The target was the Streptococcus TetR/AcrR family transcriptional regulator C-terminal domain-containing protein.

Target sequence: MLFFSELNQIMKSHLSFYQIIAQKNAYAYLIKDFSRILEKGLGQHYLKNHSSFENRLKIRYMVNGIMGVYINWLARPENISENELIVILSEMLEHNLCILIDK

Starting binder sequence: HSSPEEEELVKGGIEMVEKAKHLSPEKFALVLNIPYSVIPHDEEFREKLAEILKGLSPERIREAIEELEEFSDSPEKRELIKFLREILKQ

In silico complex, binder last:
């Protein structure tokens, strides 16, 4: 929610940079750094003092899935607007957190 | 003279940094590293970025450097860290 909302604002406002990054393998390291920051932030927020290996894998699953969807959409938008995509990604993240990271 | 595409990138990069300067240190470092790596050597971008950075506390700049040292290594990242250290000297 709070963490994803902040990153949502960054992603939504700067589509052109993500389009450039998604199109060149030379920039793959930037996507890795971005994903790692998301994993760290979500893990710190939702796992805090109980960071099991299983829960860290679940966080990694969620982040890499969301990022994979977003990068793929940049290449093939499929008549989905950026705003519609962000709503879908936000709903997917909330759903995954609820189901996979229980208590 | 820059192409229209390059002018749009410079504008977008500056807007991105302006919006991110209030975010957590790691998010701010990420937002500095992305446009700095993508925008070709552009004097206008560097000048506008310097103006934003000089408006921040030295602690914000030091935090950004610390976060960048944890990022993937690249020539552009090393240049960005050098640029940030020059801002701290002023």
């Amino acid at each position: 929610m709070l963490f994803f909302s902040e990153l949502n604002q960054i992603m939504k406002s700067h589509l052109s940079f993500y389009q450039i990054i998604a199109q060149k393998n030379a920039y793959a390291y930037l996507i890795k750094d971005f994903s790692r920051i998301l994993e760290k932030g979500l893990g710190q927020h939702y796992l805090k003092n109980h960071s099991s290996f299983e829960n860290r894998l679940k966080i990694r699953y969620m982040v890499n899935g969301i990022m994979g969807v977003y990068i793929n959409w940049l290449a093939r938008p499929e008549n989905i607007s950026e705003n519609e995509l962000i709503v879908i990604l936000s709903e997917m993240l909330e759903h995954n957190l609820c189901i996979l990271i229980d208590k | 003279h820059s192409s229209p595409e390059e002018e749009e990138l410079v504008k977008g990069g500056i807007e991105m940094v302006e919006k991110a300067k209030h975010l957590s240190p790691e998010k701010f470092a990420l937002v500095l590293n992305i446009p700095y790596s993508v925008i070709p050597h552009d004097e206008e971008f560097r000048e506008k970025l310097a103006e934003i950075l000089k408006g921040l506390s030295p602690e914000r700049i030091r935090e950004a450097i610390e976060e960048l040292e944890e990022f993937s290594d690249s020539p552009e990242k090393r240049e960005l860290i050098k640029f940030l250290r020059e801002i701290l000297k002023q």

All complexes described here were modelled, and the binding outcomes are predictions drawn from them, not measurements.

The first design carried F71→L, in a binder loop where the phenylalanine rested against the target's D33 and I37. The edit left the predicted hold on the target about as it was, and the starting design remained the current lead. Leucine kept D33 but no longer reached I37, and the binder's I34 lost contact with the target's F17. An aromatic ring seemed dispensable at position 71.

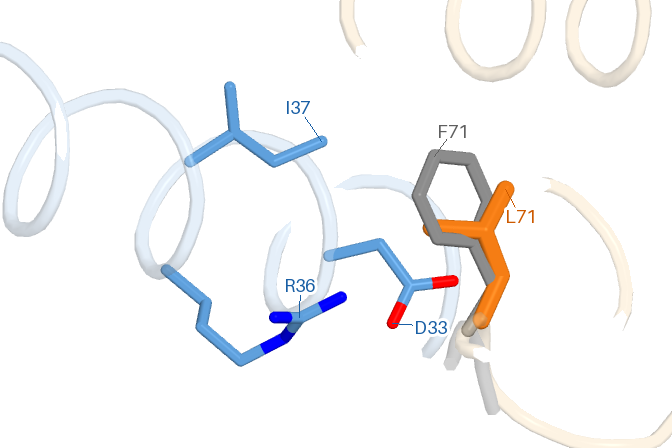
F71→L near the target's D33, R36 and I37, with the old side chain gray, the new one orange and target residues blue. The close-ups each come from a single predicted structure, whose polar contacts are dashed; the text follows the consensus of the predictions, so the two can differ.

The next design combined M16→R with L23→I. In helix 1 of the binder, M16 lay against the target's H14 and F17, while L23, in the following loop, touched the target's I10. This binder was expected to bind far less avidly than the current lead and was set aside. It yielded no reliable model of the complex. A charge on a largely nonpolar patch may have been costly, but the two edits could not be separated.

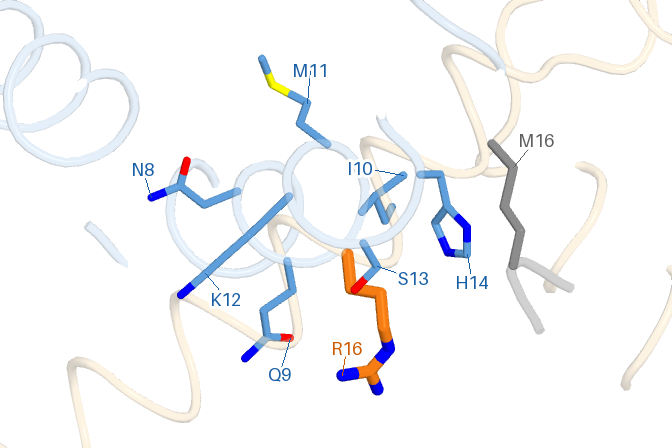
M16→R, overlaid on the earlier design's pose, with target residues N8 through H14.

I34→Q altered helix 2, where the isoleucine leaned on the target's F17. The predicted interaction benefited, and this variant became the current lead. Glutamine lay against the target's Y18 and I21 and formed a hydrogen bond with Y18. Elsewhere, the binder's M16 and K19 reached the target's I10 as L23 let go of it, and K19 also settled against H14. Glutamine probably suited the site by offering both methylene groups for nonpolar contact and an amide for the tyrosine.

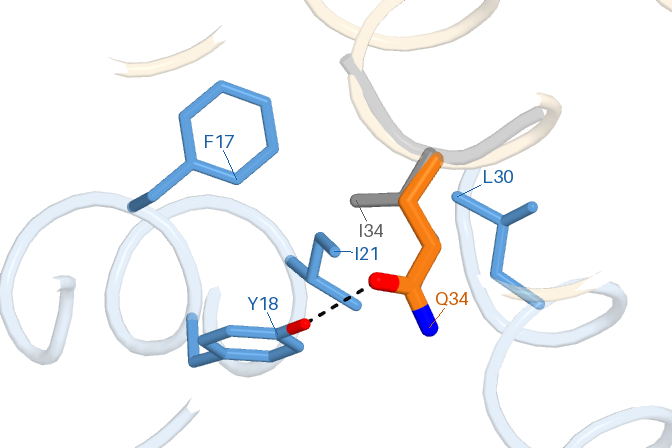
I34→Q with the target's F17, Y18, I21 and L30.

Also in helix 2, L30→I replaced a leucine nestled against the target's D33, F34 and I37. Taken on its own, the edit appeared to disfavor binding strongly in the model, and it was dropped. Isoleucine retained F34 and I37 but lost D33. The binder's E26, Q34 and S37 parted from the target's K40, I21 and Y29, respectively, and new contacts from the binder's E5 and E8 did not compensate. Moving the branch closer to the backbone may have changed how the whole helix sat, even though the side chain's size was preserved.

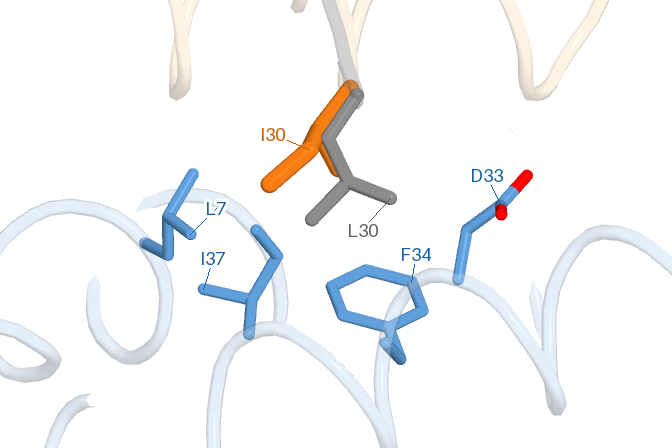
L30→I with the target's L7, D33, F34 and I37.

G12→M added a side chain in helix 1, where glycine had made a backbone hydrogen bond to the target's H14. In this variant the computed hold was stronger, and it became the current lead. The hydrogen bond gave way to methionine lying across the target's H14 and F17. The gain likely came from having a side chain long enough to engage this surface, perhaps helped by removing a flexible glycine from a helix.

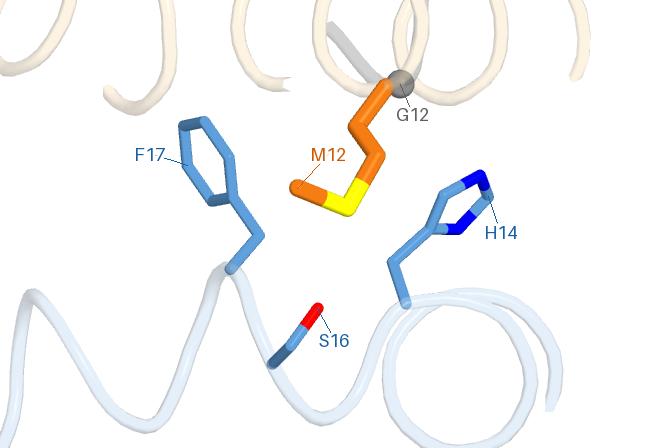
G12→M with the target's H14, S16 and F17.

M16→K was then paired with I39→F. The binder's M16 now touched the target's I10, H14, F17 and Y18, and its loop residue I39 touched F17. These edits left the predicted hold far looser, and neither was kept. The model found no dependable binding arrangement. As with arginine earlier, a positive charge at position 16 was a plausible cause, though the bulkier ring at 39 could also have been responsible.

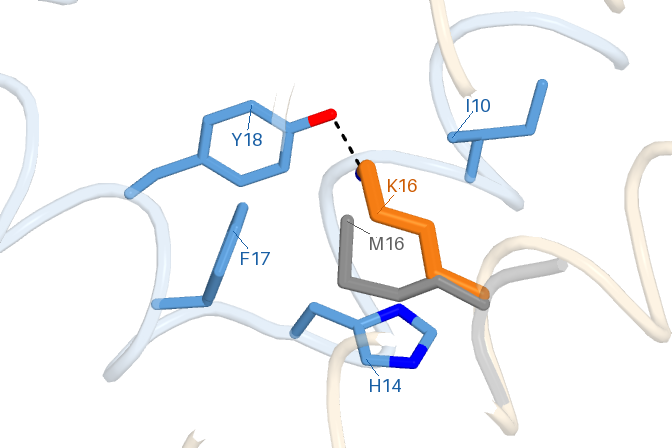
M16→K with the target's I10, H14, F17 and Y18.

E15→L replaced a helix 1 glutamate that both lay against the target's H14 and hydrogen-bonded to it. The resulting binder was expected to bind much less avidly than the current lead, so glutamate stayed. With the complex too uncertain to give new contacts, the reason could only be inferred: leucine could not supply a polar partner for the histidine.

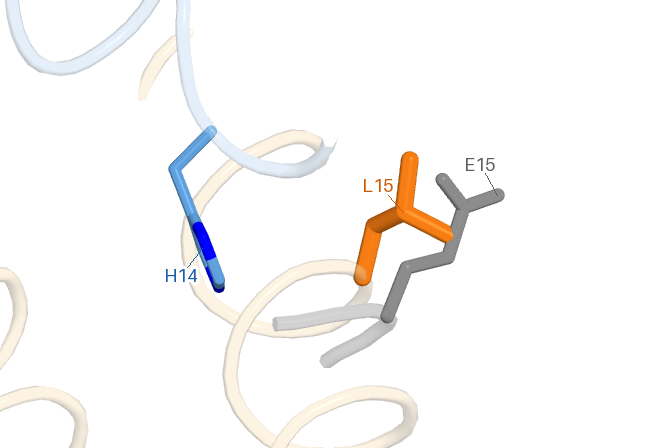
E15→L beside the target's H14.

Another design joined E70→W and F71→Q. The binder's E70, in helix 4, only grazed the target's R36, while F71 rested on D33 and I37. The modelled interaction suffered greatly, and the pair was discarded. Tryptophan found no lasting partner, and glutamine merely brushed D33 and R36. Despite some gains along helix 2, the binder's M12 lost the target's H14, E15 lost its hydrogen bond to H14, and M16 lost I10. The binder seemed to have shifted, though neither edit could be singled out.

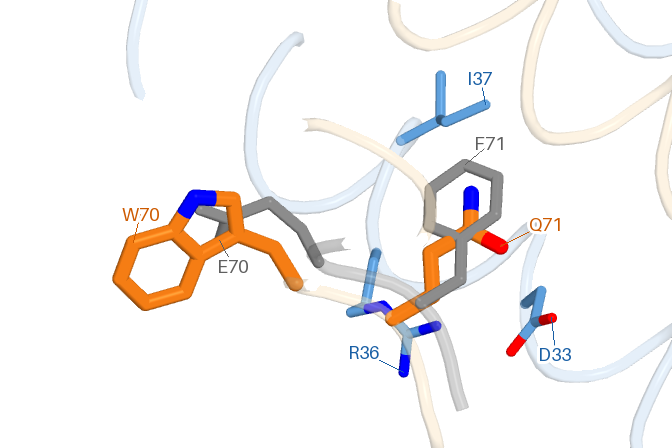
F71→Q and E70→W with the target's D33, R36 and I37.

K19→A came with V31→T. In helix 1, K19 stretched along the target's I10 and H14 and hydrogen-bonded to S13; in helix 2, V31 made only glancing contact with the target's L7 and I10. Taken together, the edits were predicted to disfavor binding heavily and were not retained. Alanine held no consistent contact, threonine just skimmed I10, and the binder's V38 lost the target's I21. Losing the lysine's reach was the more obvious explanation, but a cost from the polar threonine could not be excluded.

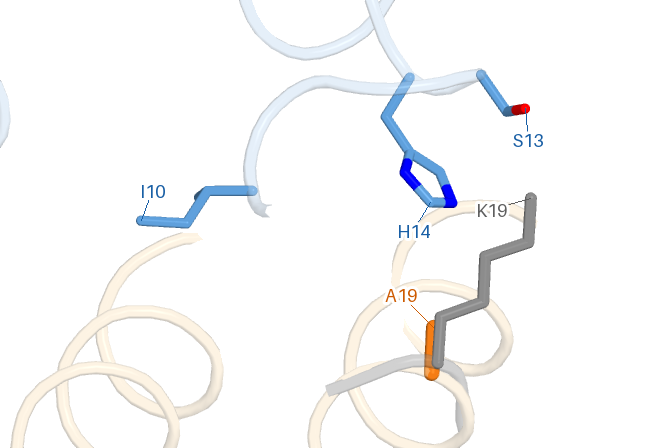
K19→A with the target's I10, S13 and H14.

The following design carried K27→E and F71→W. In helix 2, K27 formed a salt bridge with the target's E6 and touched L7, while F71 lay on D33 and I37. In this variant the predicted hold was far weaker, and the current lead stood. Glutamate touched the target's F4 and L7 without the salt bridge, and tryptophan exchanged I37 for R36. Among other rearrangements, the binder's K19 and S37 lost their hydrogen bonds to the target's S13 and Y29. Placing a negative charge near E6 probably hurt, although the larger ring may have contributed.

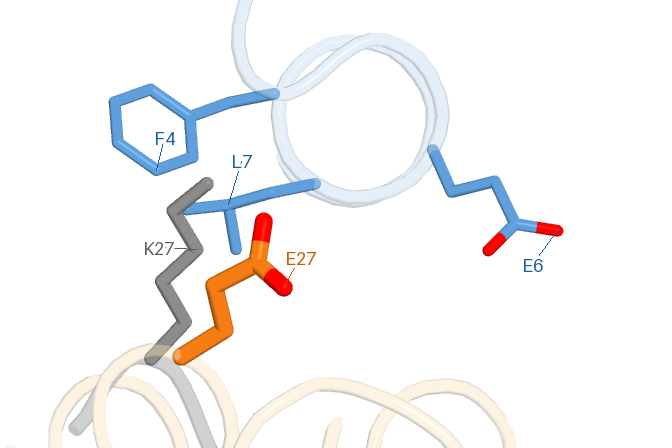
K27→E with the target's F4, E6 and L7.

L23→F enlarged a binder loop residue that, in the current lead, lay against the target's E6. It left the computed hold much looser and was not adopted. No trustworthy complex emerged, so contacts offered no explanation. The ring may have been hard to accommodate with the rest of the binder unchanged.

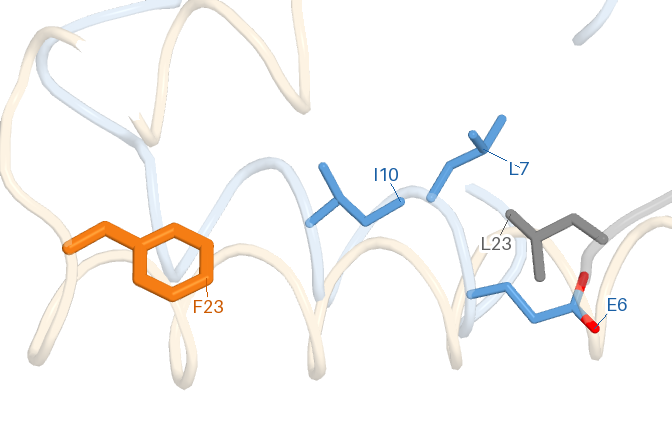
L23→F, overlaid on the earlier design's pose, with the target's E6, L7 and I10.

L30→Q returned to the binder leucine that sat against the target's D33, F34 and I37. This binder was expected to bind far less avidly than the current lead and was rejected. Its placement on the target was unresolved. An amide was probably a poor match for F34 and I37, and together with the isoleucine result this suggested that both leucine's shape and its nonpolar character mattered.

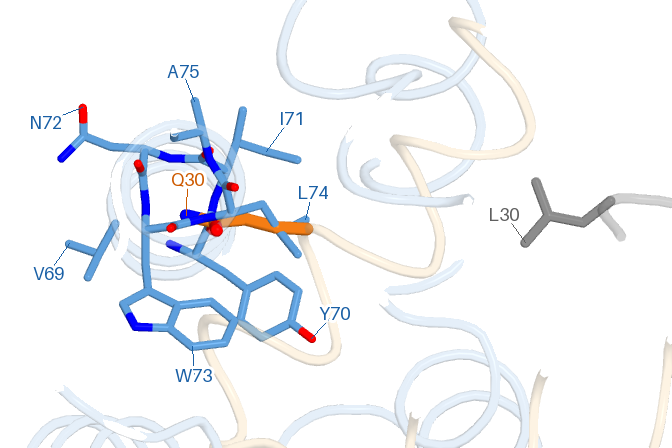
L30→Q, overlaid on the earlier design's pose, with target residues V69 through A75.

E70→P changed the helix 4 glutamate that grazed the target's R36. The predicted interaction suffered badly, and E70 was kept. Proline brushed R36 much as glutamate had, so the contacts did not account for the loss. Proline lacks a backbone amide hydrogen and may have distorted the helix or the adjoining loop; losing a negative charge near the arginine was another possibility.

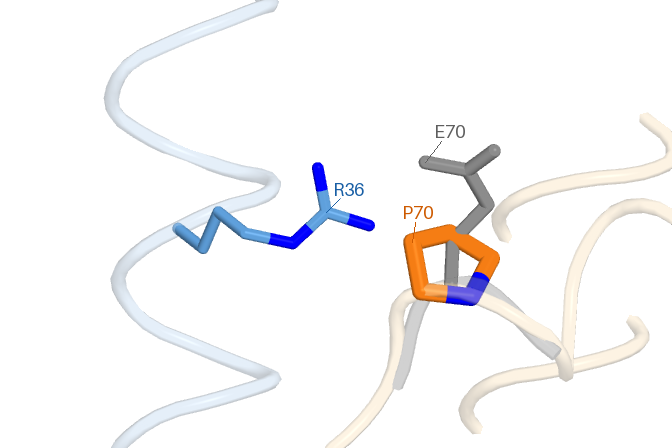
E70→P beside the target's R36.

A further design combined L23→F with P35→A. The binder's L23 touched the target's E6, and P35, in helix 2, rested on the target's F17. Taken as a pair, the edits appeared to favor binding in the model, and both passed into the current lead. Phenylalanine now spanned E6 and I10, whereas alanine only skimmed F17. The binder's Q34 gained contact with F17 as L9 lost it.

Because L23→F alone had fared so poorly on the same background, P35→A made the difference between those two variants. Removing the proline may have let helix 2 settle in a way that accommodated the ring. Whether alanine would have helped without F23 was not tested.

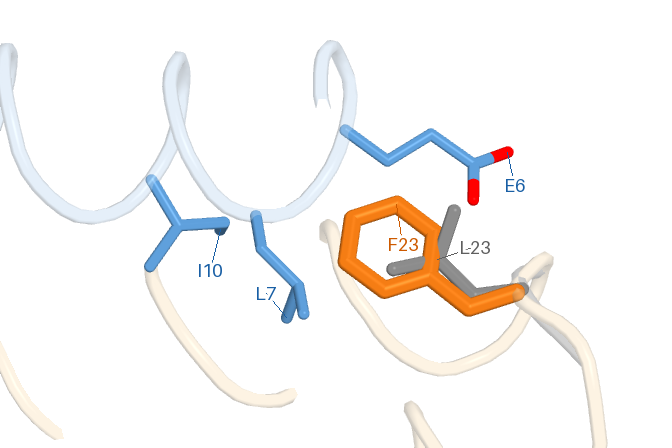
L23→F with the target's E6, L7 and I10.

F71→L was tried on this new background, where the phenylalanine still touched the target's D33 and I37. The variant's predicted hold was essentially unchanged, and F71 was retained. Leucine again kept only D33, while the binder's S72 gained contact with the target's Y29. The repeat suggested that contact between position 71 and I37 contributed little.

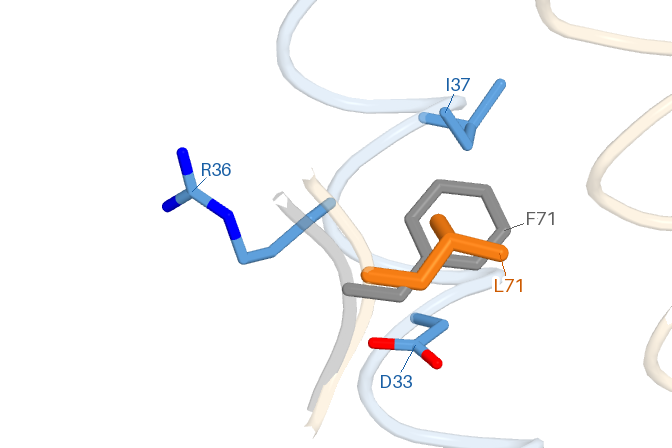
F71→L with the target's D33, R36 and I37.

K27→F was combined with V38→T, both in helix 2. K27 touched the target's F3 and L7, hydrogen-bonded to the F3 backbone and formed the salt bridge with E6. V38 sat among the target's F17, I20, I21 and Y27. The edits left the modelled hold far looser and were abandoned. Phenylalanine touched the target's F3, E6, I10 and L38 but could make neither polar interaction, and threonine lost I20 and I21. The binder's M12 and E15 also slipped off H14. Either the missing charge or a hydroxyl in a hydrophobic cluster could have been to blame.

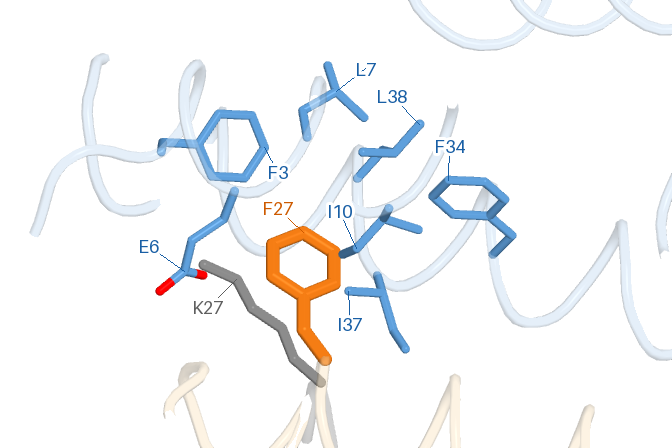
K27→F with the target's F3, E6, L7, I10, F34, I37 and L38.

M12→E replaced the helix 1 methionine lying across the target's H14 and F17. This binder was expected to bind about as avidly as the current lead, which kept its place. Glutamate gave up F17 but stayed against H14 and hydrogen-bonded to it. The binder's K19 also gained a hydrogen bond to H14, while it and E15 lost their close packing there. Polar interactions appeared to make up for the lost nonpolar ones.

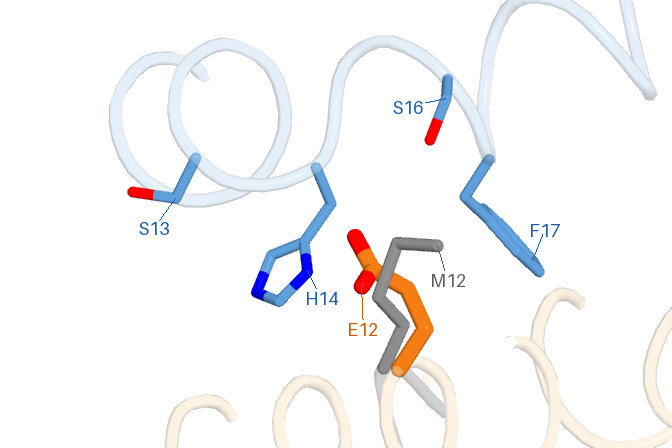
M12→E with the target's S13, H14, S16 and F17.

The best design overall carried G12→M, L23→F, I34→Q and P35→A. It had a confidently modelled interface and was predicted to bind far better than the starting design.

Final binder sequence: HSSPEEEELVKMGIEMVEKAKHFSPEKFALVLNQAYSVIPHDEEFREKLAEILKGLSPERIREAIEELEEFSDSPEKRELIKFLREILKQ

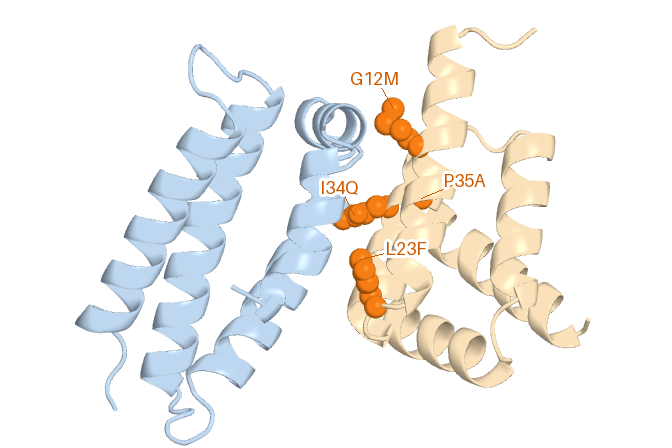
The final complex, with the target pale blue, the binder pale orange and the side chains that differ from the start as orange spheres.

The predictions favored a binder that covered the target's hydrophobic helical surface and paired with the polar groups around it. In helix 2, this meant leucine at 30 against the target's F34 and I37, and glutamine at 34 to hydrogen-bond with Y18. In helix 1, it meant glutamate at 15 and a long side chain at 12, methionine or glutamate, both facing the target's H14. Phenylalanine at 23 was favored when accompanied by alanine at 35, and position 71 accepted phenylalanine or leucine.

The case for four other binder residues rested on their contacts and on paired edits, so it was less certain. The models supported keeping nonpolar M16 and V38 around the target's F17, long K19 along I10 and H14, and positive K27 opposite E6. The clearest things to avoid, according to the predictions, were isoleucine or glutamine at 30, leucine at 15, proline at 70, and phenylalanine at 23 while proline remained at 35.